# Shaping a minibinder for adenosylcobinamide kinase

This site on adenosylcobinamide kinase from Bacillota poses a problem of mixed chemistry. Aromatic and aliphatic side chains lie close to acidic residues and exposed loop backbone, so a binder must cover oily surface while giving the polar groups suitable partners. Every structure and binding effect described here is computed, and none has been measured.

Target sequence: MILVIGGARSGKSSYAEKRMKEMQGSLNDVLYIATAIPTDEDMVNRIKRHQQDREKEWYTIEQYKDFQLLETNLNFQNVNHILFDCLTIMITNIMFDYYTDFDNITNEEIEQLERRIKEEILKLIDVCERNKKTLCIVSNEVGFGLVPSYRLGIIFRDIAGRMNQLIASKATEVILVTAGIPLRIK

Starting binder, 69 residues: MKSILDIPLDSDGFVLQGYLIYKMVKAVDRKGEEPKNTTERRNYEEVKKNPEAYEKAKNADEIYKEQFS

Here is the predicted structure of the unmutated complex.
């Protein structure tokens, strides 16, 4: 498993795509998992643009949870490589599935929320490992920026940071991308 | 907390802040559960009332995702 981490505008997604192209054995050997779910007003245009950019011979799905079902997907079955883009969008999607006001949630609710997120990440990793897929996870670095001054930002940063550590502990390779330059840190 | 209009989108911390504001606004609109007496309420009201604030939050979301043209 490979973890690619970087900040906004770092080039992390471009590096991860380049890495998957170098590793693929043939056309249609990568499944791209987009964790951003298109809004109703932009859905068709965004999907078409993503498909055109990935018309470089990849399958694409839009999913951020229920990864125990991933192995039943025909495109998943037919590829050797999984590009998962991105972890922090998955985290925010799950957070907002449960709450819209994070100023009033309890520490117990935060812990339960983090457990739900961790379980989905572990399902993704397990399904890929059991099916002998090479998994590449793209995530945002959340530790180098200014600390958010409000509770939602703090909760998100702390959960995302702990999930980045969990994934990094299981990864065989961790790449930090900054200013378009990849640096192997594991 | 700075208004979204006042944050520069040239650092990861400010981009993250704008991204989270945009996600919160979209979640509130989807679920109909308005924030109460909080920073989130202030951010929600600003984005809903001010087109410039909305566009800046949307721009932060696009930068954070790195996927949109």
């Amino acid at each position: 498993m490979i973890l690619v981490i970087g900040g906004a505008r770092s080039g992390k997604s471009s590096y991860a795509e380049k890495r998957m192209k170098e590793m693929q054995g043939s056309l249609n050997d990568v499944l791209y998992i987009a964790t951003a779910i298109p809004t109703d007003e932009d859905m068709v245009n965004r999907i078409k643009r993503h498909q055109q950019d990935r018309e470089k011979e990849w399958y694409t799905i839009e999913q951020y949870k229920d990864f125990q079902l991933l192995e039943t997907n025909l495109n998943f079955q037919n590829v050797n490589h999984i590009l998962f883009d991105c972890l922090t969008i998955m985290i925010t999607n799950i957070m907002f599935d449960y709450y819209t006001d994070f100023d009033n949630i309890t520490n117990e609710e935060i812990e339960q929320l983090e457990r739900r997120i961790k379980e989905e990440i572990l399902k993704l990793i397990d399904v890929c490992e059991r099916n002998k897929k090479t998994l590449c996870i793209v995530s945002n670095e959340v530790g180098f920026g200014l600390v958010p001054s409000y509770r939602l930002g703090i909760i998100f940063r702390d959960i995302a940071g702990r999930m980045n550590q969990l994934i990094a502990s299981k990864a065989t390779e961790v790449i930090l991308v900054t200013a378009g330059i990849p640096l192997r840190i594991k | 907390m700075k208004s979204i209009l006042d944050i520069p989108l040239d650092s990861d911390g400010f981009v993250l802040q704008g991204y989270l504001i945009y996600k919160m606004v979209k979640a509130v609109d989807r679920k109909g559960e308005e924030p109460k007496n909080t920073t989130e309420r202030r951010n929600y009201e600003e984005v809903k009332k001010n087109p410039e604030a909305y566009e800046k939050a949307k721009n932060a979301d696009e930068i954070y995702k790195e996927q949109f043209s």

Each step applies a few edits to the template, meaning the best design so far. Edits are always in the binder, and target residues are marked as such.

## The first helix and its surroundings

Step 1. Binder M24, in the first helix, rests against target F96, while Q67, in the third helix, grazes target Y32 and D85. Would ordering M24→Y + Q67→R give me a better predicted binder than I have now?

Result: No, a far worse one, and the template stays. The variant has no reliable modelled position on the target. A rigid ring may fit poorly where flexible methionine sat, but the two edits cannot be separated here.

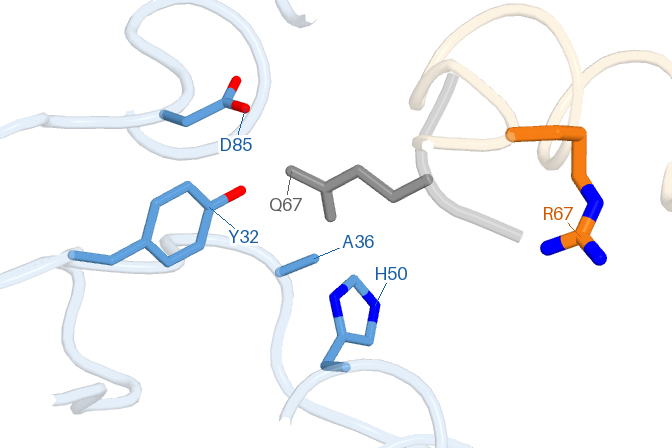
Q67→R overlaid on the earlier pose near target Y32, A36, H50 and D85, with the old side chain gray, the new one orange and target residues blue. Dashes in these pictures mark polar contacts in a single prediction; the text follows the consensus of the predictions, so the two can differ.

Step 2. Binder Y19, in the first helix, packs against target T92 and hydrogen-bonds to it. Loop residue E40 lies against target Y150. True or false: Y19→F + E40→P is predicted to bind about as well as the template?

Result: False; it is predicted to bind far worse and is dropped. Its placement is uncertain. Phenylalanine lacks the hydroxyl for the bond to target T92, and proline restricts the loop, so either could be responsible.

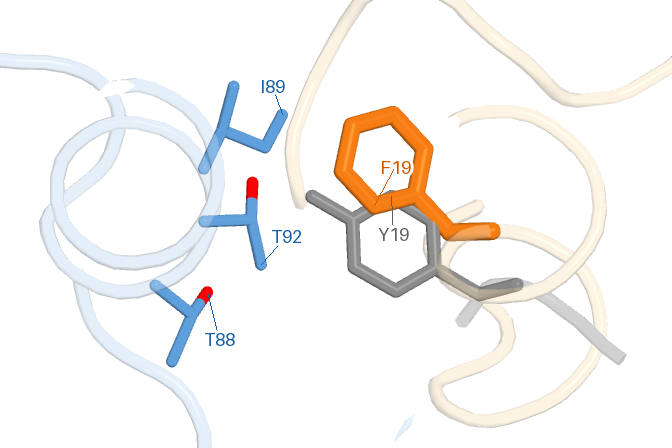
Y19→F beside target T88, I89 and T92.

Step 3. Neither binder K58, in the third helix, nor the terminal S69 keeps a steady contact with the target. How does K58→M + S69→T stack up against the template on predicted binding?

Result: Far behind it, so neither edit is kept. No dependable complex emerges, and the old contacts do not explain why.

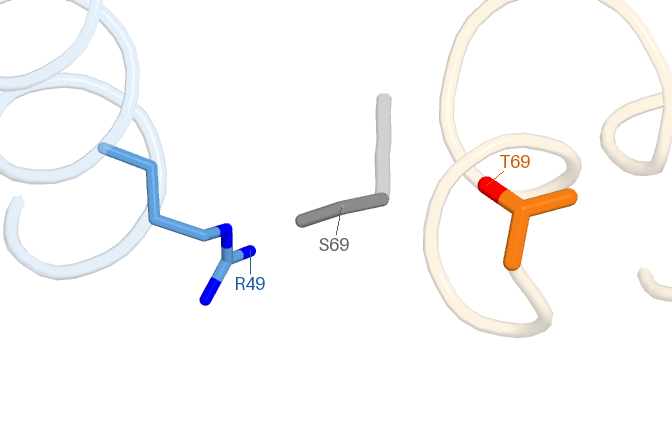
S69→T overlaid on the earlier pose near target R49.

Step 4. In the binder's first helix, L16 leans on target F156, and K31 hydrogen-bonds to the backbone of target F96 and D97. Is the binder expected to bind better with L16→I + K31→R?

Result: No, far worse, and the template stands. The binding arrangement is unresolved. Both swaps look conservative, but isoleucine redistributes the bulk and arginine changes the hydrogen-bond geometry, and either might spoil a close fit.

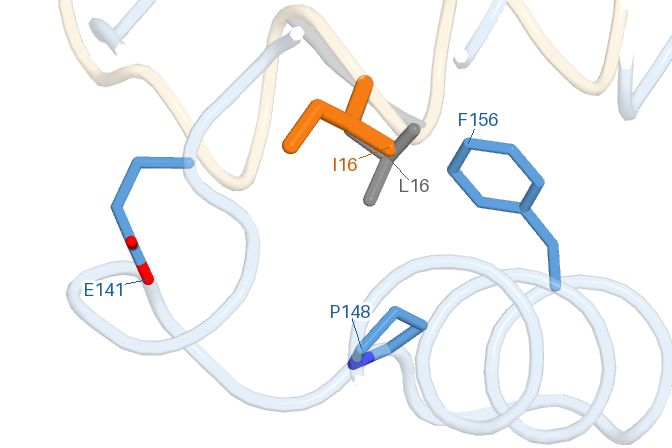
L16→I overlaid on the earlier pose near target E141, P148 and F156.

Step 5. Binder A27, in the first helix, sits against target F96, and the backbone of loop residue E33 hydrogen-bonds to target T100. Would A27→G + E33→V improve predicted binding?

Result: Probably not; it looks far worse and is set aside. The variant finds no convincing pose. Glycine removes a contacting methyl group and tends to loosen helices, while valine may alter the loop's shape.

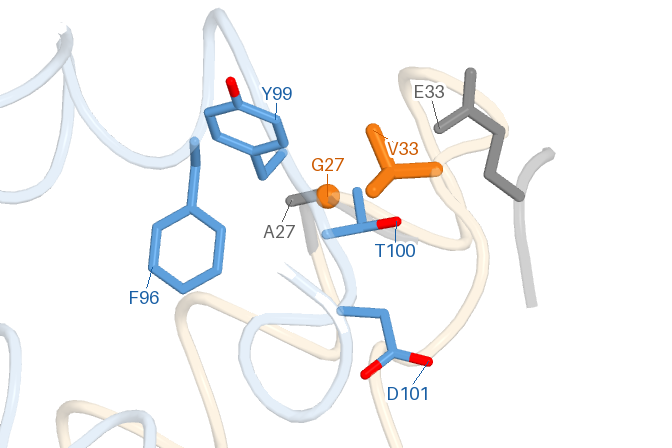
A27→G + E33→V overlaid on the earlier pose near target F96, Y99, T100 and D101.

## Around target Y150 and the third helix

Step 6. Binder Q17, in the first helix, and T39, in a loop, both touch target Y150. E66, in the third helix, just brushes target S13. If I ordered Q17→M + T39→S + E66→D, should I expect a better binder?

Result: No, an equivalent one by prediction, so the template is unchanged. Binder M17 packs against target P148 and Y150, and I21 also reaches that tyrosine. S39 hydrogen-bonds to target D103, while D66 has no lasting contact. These gains and losses may simply cancel.

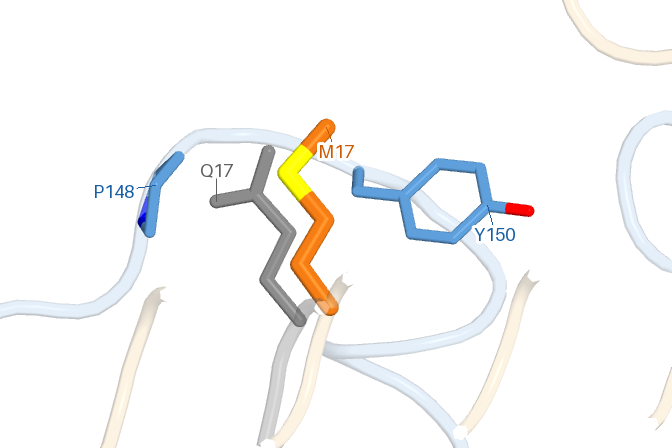
Q17→M beside target P148 and Y150.

Step 7. Binder M1 lies on target Y150 and M24 on target F96. Y64, in the third helix, hydrogen-bonds to target T88 and N140 and packs against the latter. True or false: M1→Q + M24→Y + Y64→F leaves predicted binding about the same?

Result: False; the variant is predicted to bind worse and is discarded. It cannot be placed with confidence. Losing the hydroxyl of binder Y64 plausibly leaves two polar partners unserved, though the other edits change nonpolar contacts and may contribute.

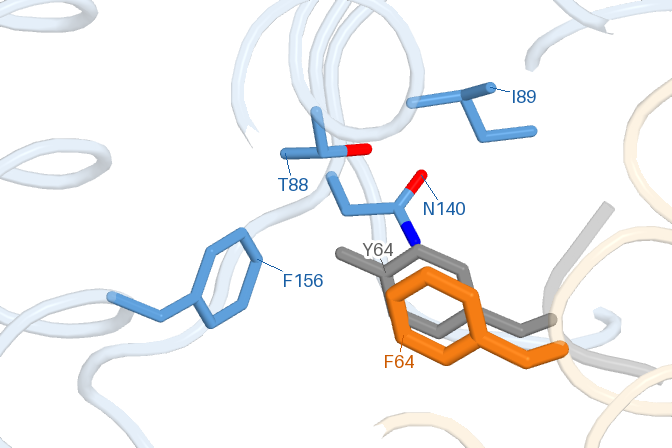
Y64→F among target T88, I89, N140 and F156.

Step 8. Binder M1, at the start of the chain, contacts target Y150, and Y54, in the third helix, only skims target E41. How does M1→Y + Y54→W compare with the template in predicted binding?

Result: It falls behind and is not kept. No trustworthy pose shows whether the larger side chains crowd the target or disturb the binder itself.

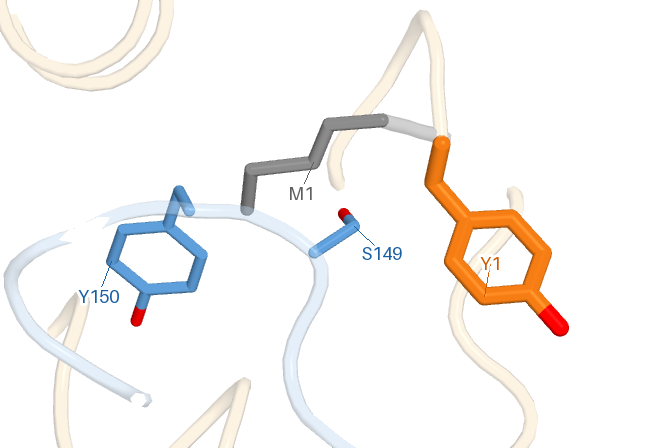
M1→Y overlaid on the earlier pose near target S149 and Y150.

Step 9. Binder Q17 packs against target Y150, and Q67 has glancing contact with target Y32 and D85. Does Q17→M + Q67→R give better predicted binding?

Result: No, about the same, and the template remains. Binder M17 has no steady contact this time, and R67 merely grazes target A36. The backbone of binder N37 gains a hydrogen bond to target D101, while binder D12 loses one to the backbone of target A8. Arginine at 67 seems tolerable here, which shifts suspicion for step 1 toward M24→Y.

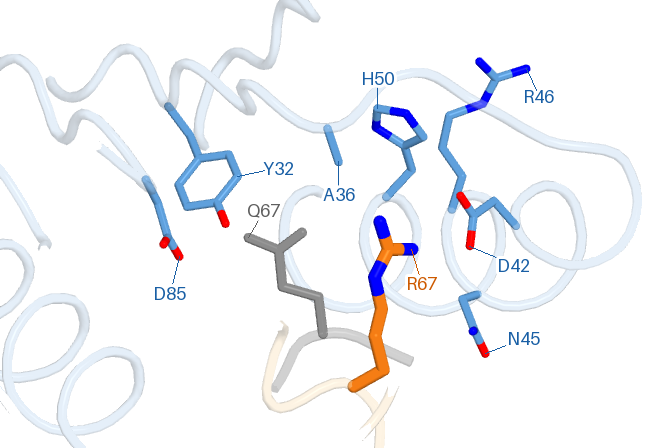
Q67→R near target Y32, A36, D42, N45, R46, H50 and D85.

## The target loops at the rim

Step 10. In the binder's first helix, G13 lightly touches target G145 and L146, and V28 packs against target T100. E62, in the third helix, has no steady target contact. Would G13→E + V28→L + E62→K make the modelled binder better?

Result: Probably, yes, and this variant becomes the template. Binder E13 hydrogen-bonds to the backbone of target L146, L28 keeps the contact with target T100, and K62 stays clear of the target. Binder M1 gains target L152, L20 trades target F156 for Y150, and K36 packs against target D101 in place of its backbone hydrogen bond.

The new polar contact may help, and both glutamate and leucine favor helices more than the residues they replace. No single edit can take the credit.

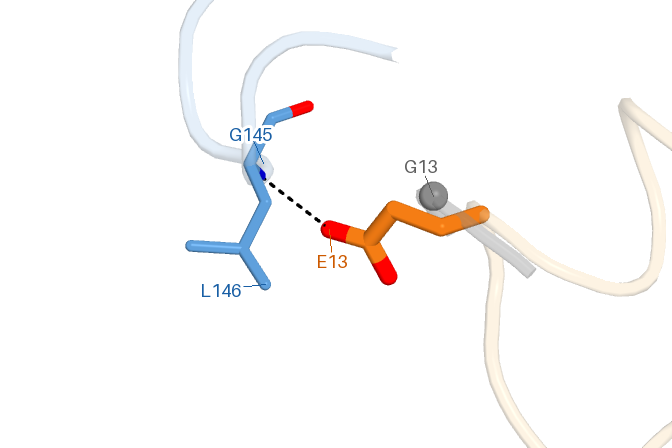
G13→E beside target G145 and L146.

Step 11. Binder M24 still rests on target F96, and in this template Q67 lies against target A8. Would ordering M24→Y + Q67→H get me a stronger predicted binder?

Result: No, a weaker one, so both edits are dropped. Binder Y24 contacts target F96 and T100. H67 packs against target A8 and R9, hydrogen-bonds to that arginine and uses its backbone to bond to target K12. The backbone of binder S69 also bonds to target S13.

However, binder E40 comes close to target D103, and repulsion may offset these gains. Tyrosine at binder position 24 has again appeared in a losing variant, though never alone.

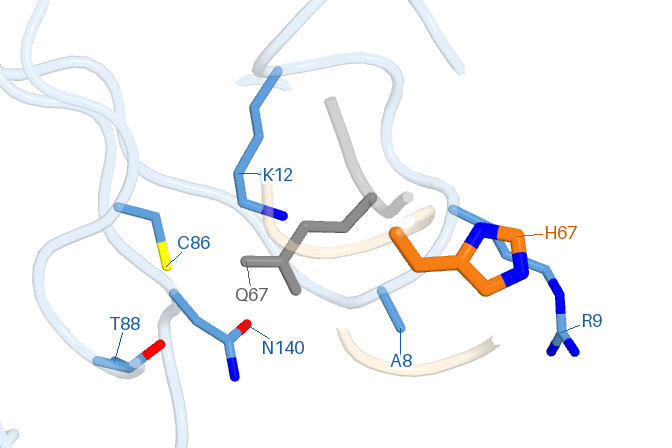
Q67→H among target A8, R9, K12, C86, T88 and N140.

Step 12. Binder Q17 lies against target Y150, and loop residue E40 now sits near target D101, another negative charge. True or false: Q17→M + E40→L and the template are predicted to bind about equally?

Result: False; the variant is predicted to bind better and becomes the template. The pose shifts, with binder M17 on target Y150 and L40 on target Y150 and L152. Binder L20 regains target F156, and the backbone of T39 bonds to target D103. Packing is lost between binder M1, D12 and K31 and target L152, A8 and D97, respectively.

Q17→M brought no net gain in two earlier combinations, so E40→L is the likelier cause, though it is not isolated. Leucine removes a like-charge pairing and covers nonpolar surface without constraining the backbone as proline does.

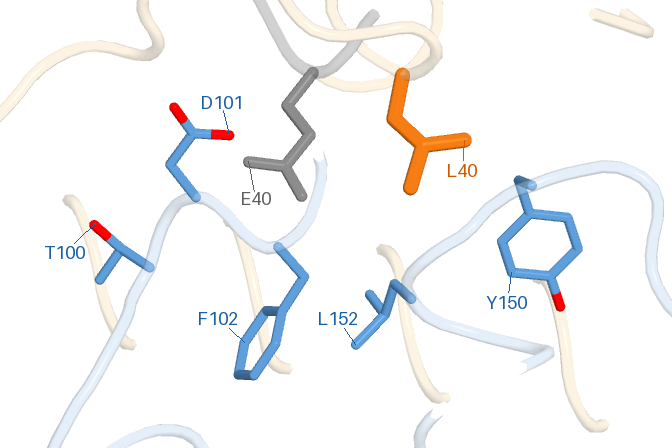
E40→L near target T100, D101, F102, Y150 and L152.

## The binder's tail and the patch at target F156

Step 13. In the third helix, binder K65 packs against target I89, and Q67 now only brushes target R49 and D85. Where does K65→R + Q67→H stand against the template on predicted binding?

Result: Far behind it, and the template holds. Binder R65 packs against target A36 and I89 and forms a salt bridge with target D42. H67 lies against target R9, with a hydrogen bond between their backbones. Binder R30 pairs with target D97, and F68 reaches target A8 and K12.

Meanwhile, binder L9 loses its backbone bond to target R9, L20 leaves target F156, and L40 leaves target Y150. The new contacts may come at the cost of more valuable nonpolar packing.

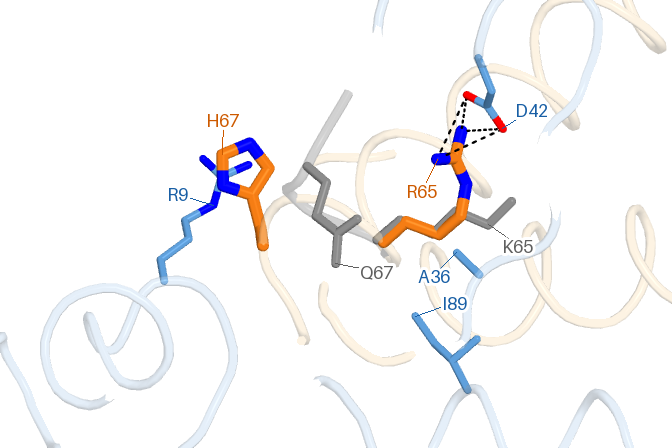
Q67→H + K65→R near target R9, A36, D42 and I89, with the old binder overlaid on the new pose.

Step 14. Binder L16 rests against target F156, and K65 against target I89. Is the binder predicted to hold the target better with L16→V + K65→R?

Result: Yes, better, and both edits enter the template. Binder V16 keeps the contact with target F156, while R65 again packs against target A36 and I89 and pairs with target D42. Binder Q67 settles against target A8 and R9, its backbone bonding to target K12. Binder I63 loses its packing on target R9, and Y64 its packing on target N140.

Arginine's broad charged group plausibly suits the aspartate, and the smaller valine may let the helix seat more easily. The same salt bridge formed in step 13, so the accompanying edit evidently matters.

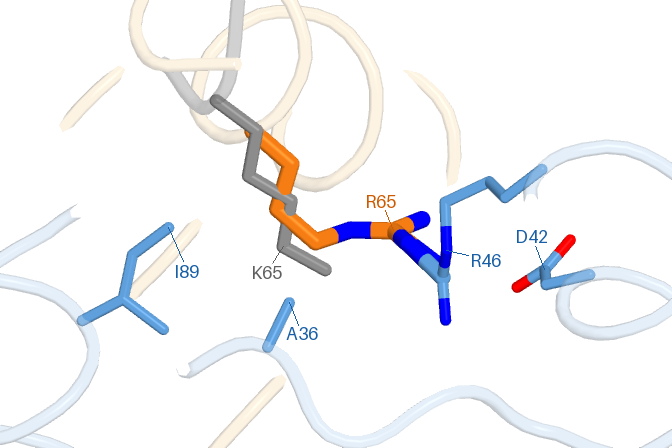
K65→R among target A36, D42, R46 and I89.

Step 15. Binder V16 touches target F156, whereas K56, in the third helix, has no steady target contact. Would V16→L + K56→L be a predicted improvement?

Result: Probably not; it looks far worse and is discarded. Binder L16 still touches target F156, and L56 makes no stable contact. Binder Q67 loses its packing on target A8 and its backbone bond to target K12. Extra bulk at binder position 16 may unsettle the tail's seating, but K56→L could also be responsible.

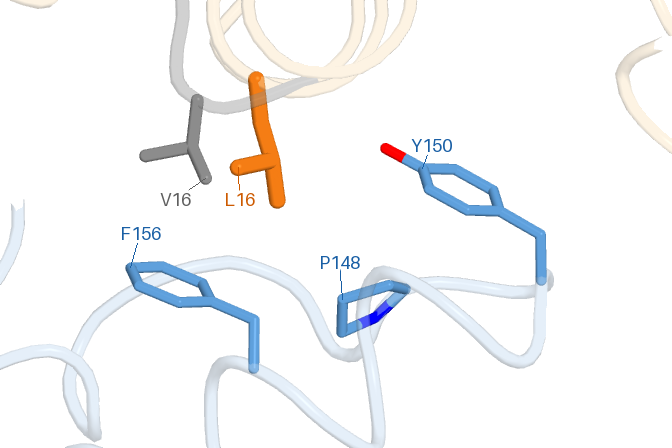
V16→L beside target P148, Y150 and F156.

Step 16. Binder L28 lies on target T100. Q67 packs against target A8 and R9, with a backbone hydrogen bond to target K12. Should I expect a better binder if I order L28→E + Q67→N?

Result: No, the prediction is far worse, and the template stays. The complex has no reliable arrangement. Glutamate would bring negative charge toward an already acidic target loop, and the shorter asparagine may not reproduce glutamine's packing.

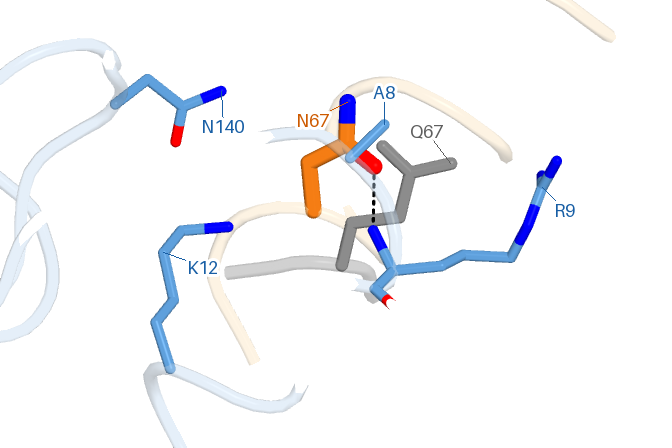
Q67→N near target A8, R9, K12 and N140.

Step 17. Binder loop residue L9 grazes target R9, while L20, in the first helix, packs against target Y150, L152 and F156. True or false: L9→V + L20→K has roughly the template's predicted affinity?

Result: False; it is predicted to bind far worse and is dropped. No convincing pose is found. Placing lysine's charge in an oily cluster is the likeliest problem, although L9→V is not ruled out.

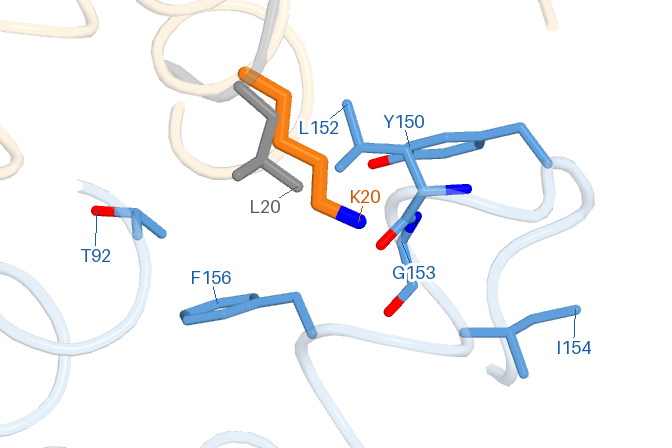
L20→K overlaid on the earlier pose near target T92, Y150, L152, G153, I154 and F156.

Step 18. Binder L9 skims target R9, and V16 contacts target F156. Q67 lies against target A8 and R9 and bonds through its backbone to target K12. How does L9→P + V16→L + Q67→H measure up to the template in predicted binding?

Result: Behind it, so the template is retained. Binder P9 has no steady contact, and H67 barely reaches target R9. L16 spreads across target V142, L146 and F156, but that wider packing apparently fails to make up for the loosened tail. Every variant with histidine at binder position 67 has lost, always alongside other edits.

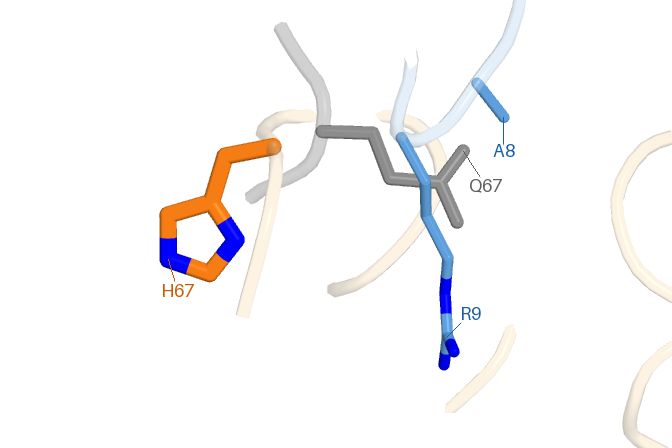
Q67→H beside target A8 and R9.

## The whole interface

The best design comes from step 14 and carries G13→E + L16→V + Q17→M + V28→L + E40→L + E62→K + K65→R. It is predicted to bind far better than the starting design, with a confidently modelled interface.

Final binder: MKSILDIPLDSDEFVVMGYLIYKMVKALDRKGEEPKNTTLRRNYEEVKKNPEAYEKAKNADKIYREQFS

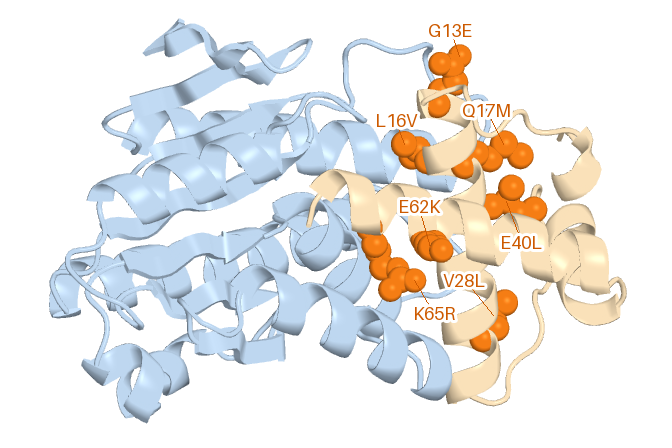
The final complex, with the target pale blue, the binder pale orange and side chains that differ from the start shown as orange spheres.

What does this target want from a binder? The predictions favor nonpolar side chains over target Y150, L152 and F156, supplied by binder M1, V16, M17, L20 and L40. Binder M24 and A27 cover target F96, and L28 meets target T100.

They also favor well-placed polar partners. The hydroxyl of binder Y19 serves target T92, and that of Y64 serves target T88 and N140. Binder K23 bonds to target N93, K31 to the backbone of target F96 and D97, E33 to target T100, and T39 to target D103. Binder D12 and R65 pair with the opposite charges of target R9 and D42. At the tail, binder Q67 and F68 pack around target A8, and the backbones of Q67 and S69 bond to target K12 and S13. The bond made by binder E13 in step 10 is not among the final design's main contacts.

The predictions argue against a charge at binder position 20, acids at 28 or 40, and removal of the hydroxyls at 19 and 64. They also disfavor tyrosine at 24, histidine at 67 and, in the final setting, a return to leucine at 16. Because edits always came in combination, each of these is an inference, and added contacts alone are no assurance of better predicted binding.